# Mutating a nanobody against a Nocardioides acyl carrier protein

The surface this nanobody covers on its target, an acyl carrier protein from Nocardioides, is largely helical and nonpolar. Phenylalanines, alanines and a leucine lie beside a histidine, a serine and a glutamate. All structures and binding outcomes here are computed, and none is measured.

Target sequence: MTENGRERIERILVQEWSELLPEATVEPSSNIFALGAHSLMIGRIASRCRARHGIDLEFAAFFELPVIRDLARSAAERAAAS

Starting nanobody sequence: QVQLVESGGGLVQPRGSLRLSCAASGFLADLIFVSWYRQAPGKEREMVSTILISGGIANYSDSVKGRFTISRDNAKNTVYLHMNSLKPEDTAVYYCNAHRDDYSPWGQGTQVTVSS

Computed backbone of the complex, before any changes:
């Protein structure tokens, strides 16, 4: 396997946020609140990650780790521990 | 529907402290999260801190992490920004911005000036 779970989740989050924010440049270093995320977007990202990619993200996790790369790292660590 | 009023700005010396308040006209508990932003002269507005109203989980930009603390008091319908170890580069108009679904009202701002 050449892509680790962190890199996979990071790519997915960038993709999903880019779809909701077509006017923004979304990068792994992006802070979603600096991009102007509102509550409905966060809920939709969490729902899409679960439905499309099998990734479970709690709503509160986006507030604990607002930078995409940090959230992806944390999510990958949680998945490996379970 | 919700109006926000910032207060507590002022002139402060370097390494000083200030507490900003963002008072909501309605129930704070009806909001999902509140953010503080700031805008210095000639610069774009930047995110400072965000707090999730349910549970009080907070985050901070790198430029203020360790120096600023955001908090909320649902009984007073107010969000606070406690600013410590202030630097001249913290000089800006500070705005609060509330979020309820896709409704995101802004306050009018409060000026913070850190002298040299």
């Amino acid at each position: 396997m050449t892509e680790n779970g962190r890199e996979r989740i990071e790519r997915i989050l960038v993709q999903e946020w880019s779809e909701l924010l077509p006017e923004a440049t979304v990068e792994p270093s992006s802070n979603i609140f600096a991009l102007g995320a509102h509550s409905l977007m966060i809920g939709r990202i969490a729902s899409r990650c679960r439905a499309r990619h099998g990734i479970d993200l709690e709503f509160a996790a986006f507030f604990e780790l607002p930078v995409i790369r940090d959230l992806a790292r944390s999510a990958a660590e949680r998945a490996a521990a379970s | 529907q919700v109006q926000l009023v910032e207060s507590g700005g002022g002139l402060v010396q370097p390494r000083g402290s200030l507490r900003l308040s963002c008072a909501a006209s309605g129930f704070l508990a009806d909001l999902i999260f509140v953010s503080w932003y700031r805008q210095a002269p000639g610069k774009e507005r930047e995110m400072v801190s965000t707090i999730l109203i349910s549970g009080g989980i907070a985050n901070y930009s790198d430029s203020v992490k360790g120096r600023f603390t955001i908090s909320r008091d649902n009984a007073k319908n107010t969000v606070y920004l406690h600013m410590n170890s202030l630097k001249p580069e913290d000089t800006a108009v500070y705005y609060c911005n509330a979020h309820r679904d896709d409704y995101s009202p802004w306050g009018q701002g409060t000026q913070v000036t850190v002298s040299s």

Numbering is sequential along each chain and follows no antibody scheme. Both chains have an F33. Each round mutates the running best, which is initially the starting nanobody.

## Round 1: F33L

Binder F33, in CDR1, rests against target F33, H38, S39 and F63. With F33L, predicted binding comes out far weaker than for the running best. The variant has no reliable docked position. Leucine is still hydrophobic, so the site probably needs the size and flat face of the ring.

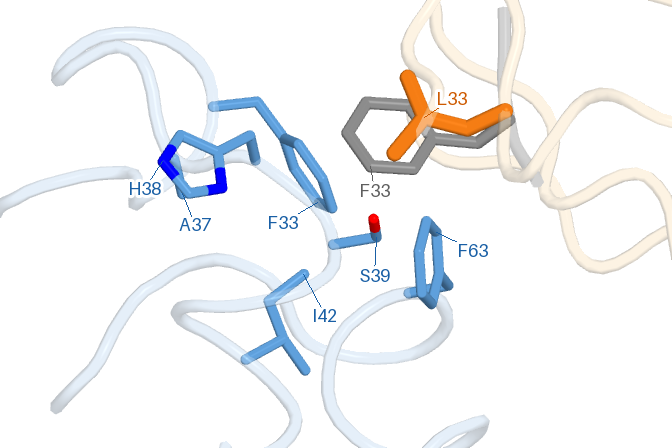
Binder F33L, overlaid on the earlier pose near target F33, H38, S39 and F63, with the old side chain gray, the new one orange and target residues blue. The close-ups each come from a single predicted structure, whose polar contacts are dashed; the text goes by what most predictions agree on, which may be fewer bonds.

## Round 2: T50P and R100Y

Binder T50, in CDR2, contacts target F33 and F63, while R100, in CDR3, only grazes target S39. When T50P and R100Y are introduced, the modelled complex is much weaker, and its arrangement is uncertain. Proline may distort the strand beneath the target's rings, but neither mutation is tested alone.

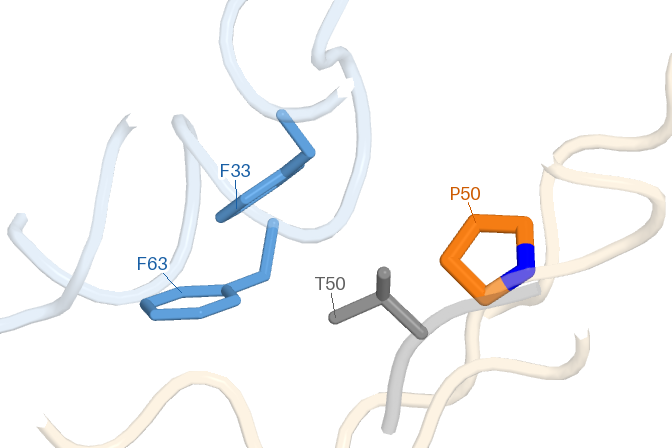
Binder T50P beside target F33 and F63.

## Round 3: N59D and D102T

Binder N59, in CDR2, lies against target F33 and P66 and hydrogen-bonds to the backbone of target F63. D102, in CDR3, touches target L40. Together, N59D and D102T push predicted binding sharply downward, leaving no dependable pose. Aspartate lacks the amide hydrogen-bond donor of asparagine, a plausible cause, though D102T may contribute.

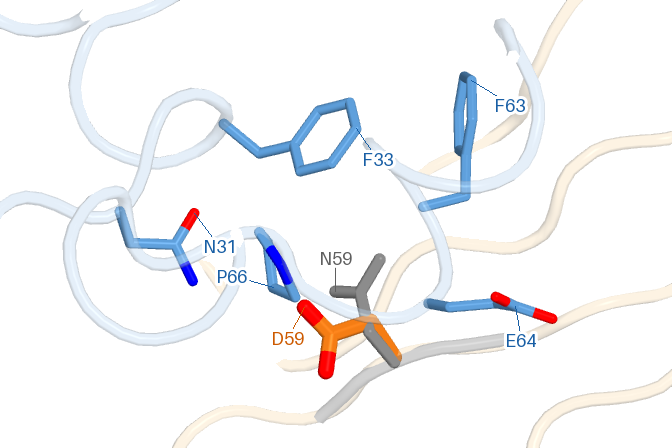
Binder N59D, overlaid on the earlier pose near target F33, F63 and P66.

## Round 4: N59Y

N59Y alone replaces the amide that bonds to the target's F63 backbone. Relative to the running best, it is predicted to make the nanobody a far poorer binder. No convincing complex emerges. Tyrosine could in principle stack on target F33 or P66, but it is probably too long to keep the backbone bond.

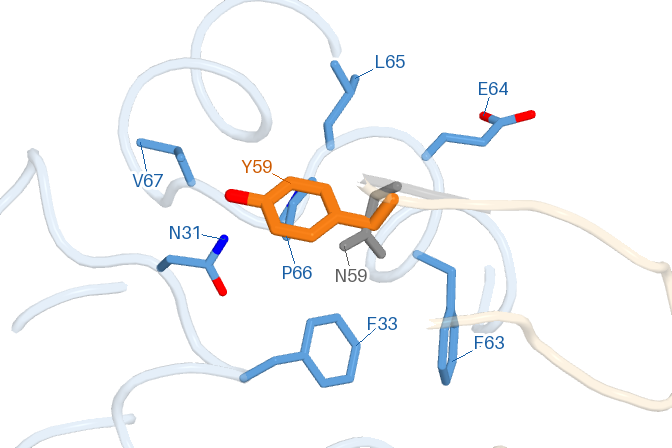
Binder N59Y, overlaid on the earlier pose near target F33, F63, E64 and P66.

## Round 5: I32L and L52Y

Binder I32, in CDR1, meets target S39 and F59, and L52, in CDR2, covers target F59, A60 and F63. All told, the I32L and L52Y variant is expected to bind more weakly. Both new side chains keep the same partners, so the contacts do not explain the loss.

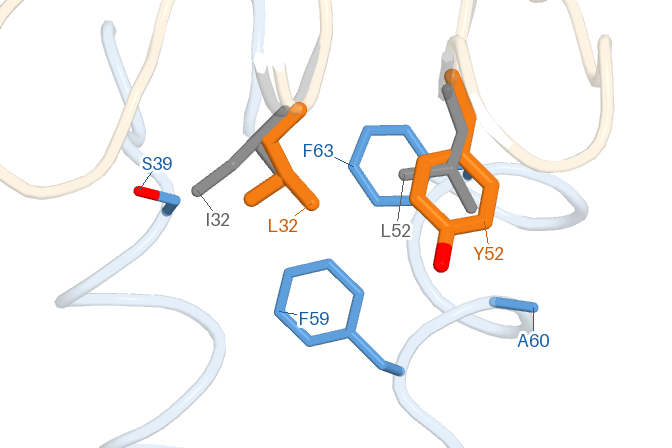
Binder I32L and L52Y with target S39, F59, A60 and F63.

## Round 6: F33K

F33K puts lysine in place of the binder ring that meets target F33, H38, S39 and F63. Computed binding comes out far weaker than for the running best, without a settled pose. Lysine lacks the ring, as leucine does, and it probably pays a further price for burying a charge.

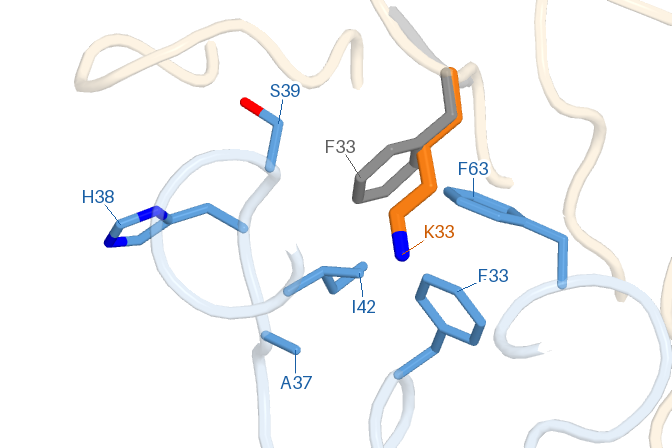
Binder F33K, overlaid on the earlier pose near target F33, H38, S39 and F63.

## Round 7: I57K

Binder I57, in CDR2, sits against target F63 and E64. When I57K is introduced, the predicted complex is much weaker and cannot be placed with confidence. Although lysine could pair with E64, nonpolar cover for F63 seems to matter more.

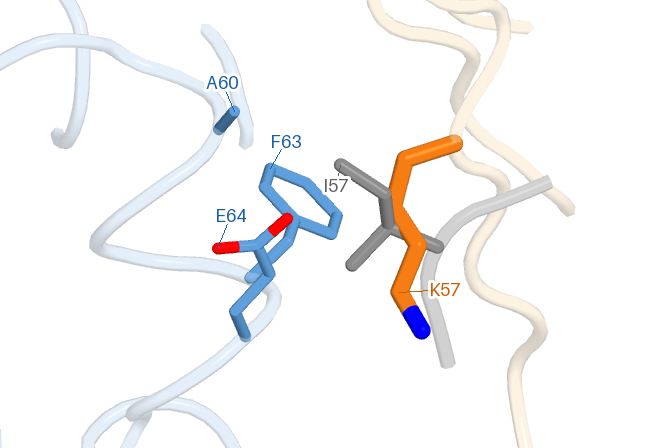
Binder I57K near target A60, F63 and E64.

## Round 8: H99N and D101P

In CDR3, binder H99 leans on target H38, while D101 touches target L40 and hydrogen-bonds through its backbone to target S39. H99N and D101P push predicted binding upward, and the pair enters the running best.

N99 now forms a backbone-to-backbone hydrogen bond with target S39, and P101 brushes target H38. The bond to S39 has thus moved along the loop. Proline may also stiffen CDR3 and removes a charge from beside a target leucine, but the two mutations' shares cannot be separated.

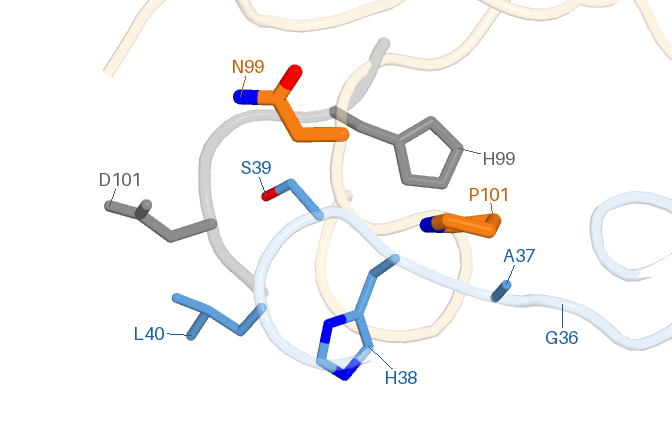
Binder H99N and D101P beside target H38, S39 and L40.

## Round 9: L52Y

L52Y, now without I32L, changes the binder leucine covering target F59, A60 and F63. Relative to the running best, it makes the nanobody a poorer predicted binder. Tyrosine keeps all three partners, and binder P101 gains contact with target L40. The contacts do not account for the decline, though the larger, more polar ring may fit less well. This mutation could also explain round 5, leaving the effect of I32L unknown.

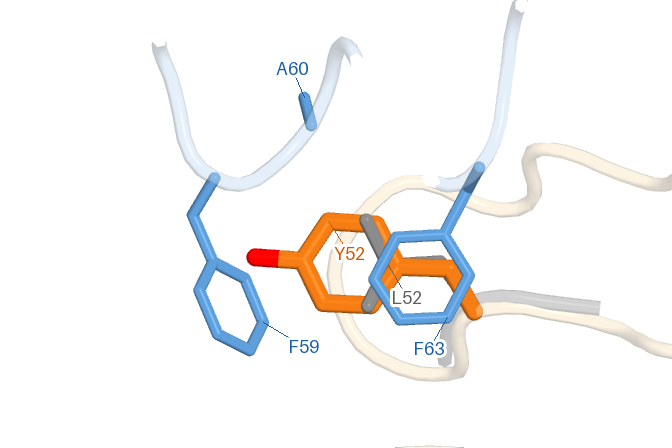
Binder L52Y against target F59, A60 and F63.

## Round 10: N59Q

N59Q lengthens by one carbon the binder side chain that contacts target F33, P66 and the F63 backbone. All told, the variant is predicted to bind far more weakly, and its docking is uncertain. Because glutamine retains the amide, the position appears to demand exact reach as well as suitable chemistry.

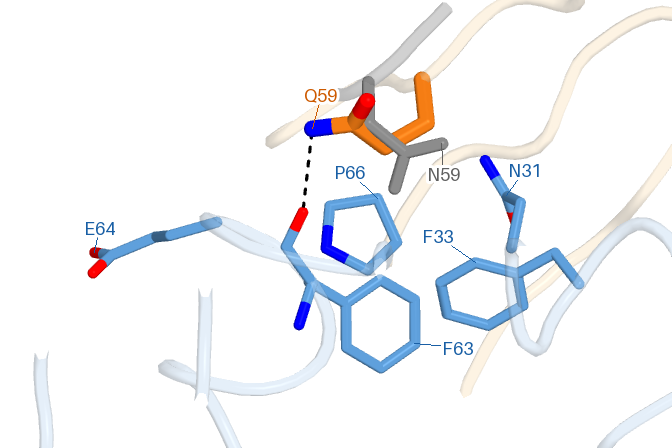
Binder N59Q, overlaid on the earlier pose near target F33, F63 and P66.

## Round 11: L52I and D102E

Binder L52 lies on target F59, A60 and F63, whereas D102 no longer has a steady partner. With L52I and D102E, modelled binding comes out far weaker than for the running best, and no trustworthy pose remains. Isoleucine branches nearer the backbone and, like tyrosine, may be the wrong shape here, although D102E cannot be excluded.

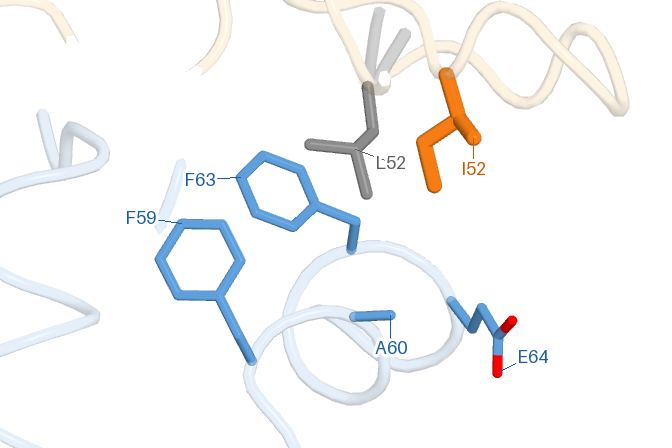
Binder L52I near target F59, A60, F63 and E64.

## Round 12: G55R

Binder G55, in CDR2, makes no lasting contact with the target. When G55R is introduced, the predicted complex is tighter, and the mutation joins the running best. The arginine has no steady partner either, so contacts offer no explanation. An effect on loop shape or long-range electrostatics is conceivable.

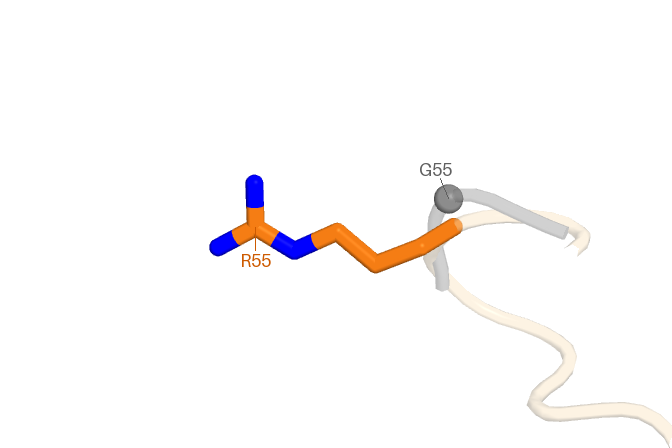
Binder G55R, with no target residue close enough to be drawn.

## Round 13: L31F

Binder L31, in CDR1, also lacks a regular target contact. L31F pushes computed binding upward and is carried forward. The phenylalanine does not engage the target steadily, so the benefit is presumably indirect, perhaps through support of the neighbouring binder residues I32 and F33.

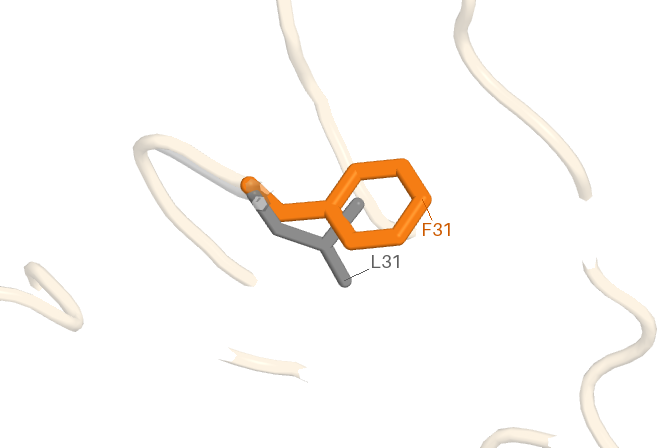
Binder L31F, with no target residue near enough to be drawn.

## Round 14: R55W

In the current running best, binder R55 just grazes target A60. By comparison, R55W is predicted to make the nanobody a far poorer binder, with no well-defined complex. So faint a contact hardly explains this. The rigid indole may disturb a turn that accommodates glycine or flexible arginine.

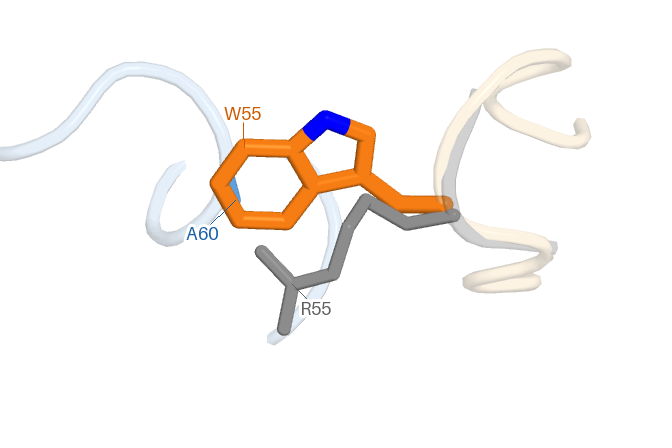
Binder R55W, overlaid on the earlier pose near target A60.

## Round 15: R55D and N59G

R55D reverses the binder's charge near target A60, and N59G removes the side chain that meets target F33, F63 and P66. All told, the variant is expected to bind far more weakly, and it finds no reliable position. Losing the asparagine could suffice, given rounds 4 and 10, but the charge reversal may add to the cost.

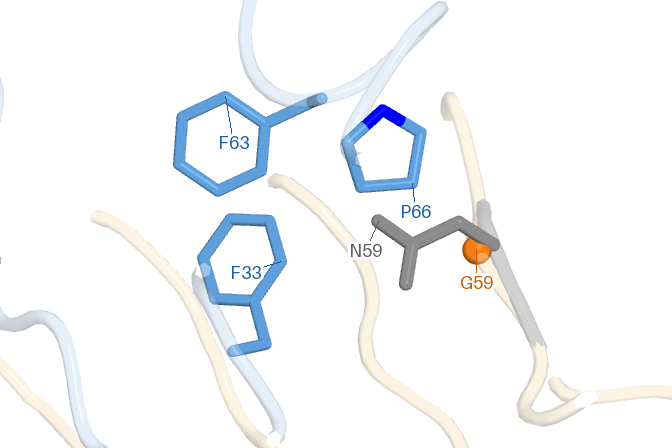
Binder N59G, overlaid on the earlier pose near target F33, F63 and P66.

## Round 16: F33Y and P101V

Binder F33 contacts target F33, H38, S39 and F63, and P101 now rests on target L40. With F33Y and P101V, predicted binding comes out far weaker than for the running best.

Y33 keeps target F33 and F63 and gains a hydrogen bond to the target's A37 backbone, but loses H38 and S39. V101 still touches L40. The hydroxyl may displace the ring, or valine may loosen CDR3. Either way, the new bond does not compensate.

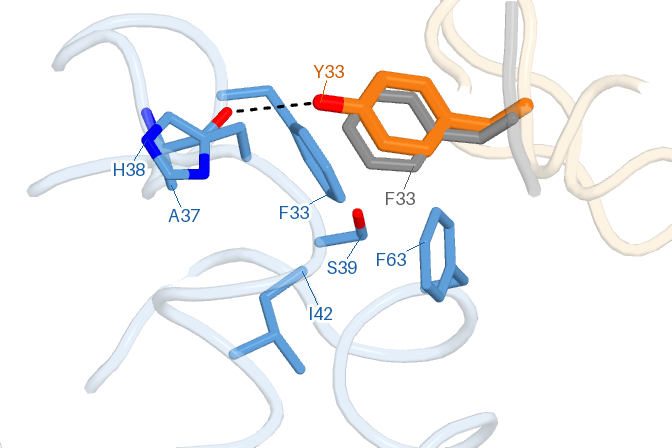
Binder F33Y among target F33, A37, H38, S39 and F63.

## The best design

The best design comes from round 13 and carries L31F, G55R, H99N and D101P. It is predicted to bind far better than the starting nanobody, with a confidently modelled interface.

Final sequence: QVQLVESGGGLVQPRGSLRLSCAASGFLADFIFVSWYRQAPGKEREMVSTILISRGIANYSDSVKGRFTISRDNAKNTVYLHMNSLKPEDTAVYYCNANRPDYSPWGQGTQVTVSS

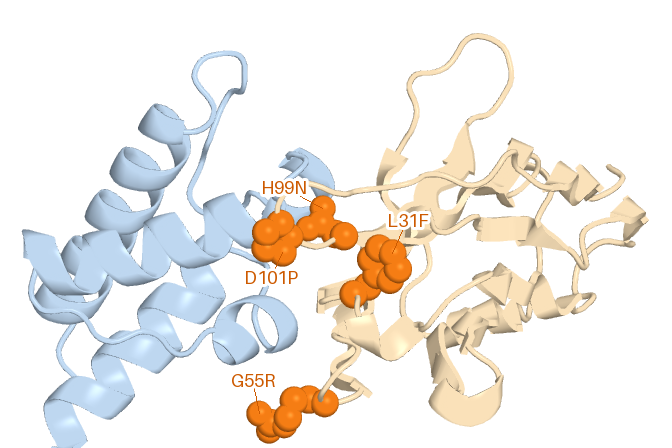
The final complex, with the target pale blue, the binder pale orange and side chains that differ from the start as orange spheres.

## What this target wants from a binder

The predictions favor close, mostly nonpolar packing around target F33 and F63. Binder position 33 does best with phenylalanine, 52 with leucine and 57 with isoleucine. Position 59 favors asparagine, whose short amide reaches the target's F63 backbone. Binder I32, T50 and framework M47 complete this surface, although none is tested in isolation.

At target H38, S39 and L40, the predictions favor the binder pair N99 and P101. In the final model, the asparagine touches H38 and hydrogen-bonds to both the backbone and side chain of S39, while the proline covers L40. Binder F31 and R55 also improve predicted binding, for reasons the contacts leave open.

The changes to avoid are lysine at binder positions 33 or 57, a smaller aliphatic residue at 33, tyrosine at 52, tryptophan at 55 and longer side chains at 59. Even a conservative replacement within the central patch can be very costly in these models.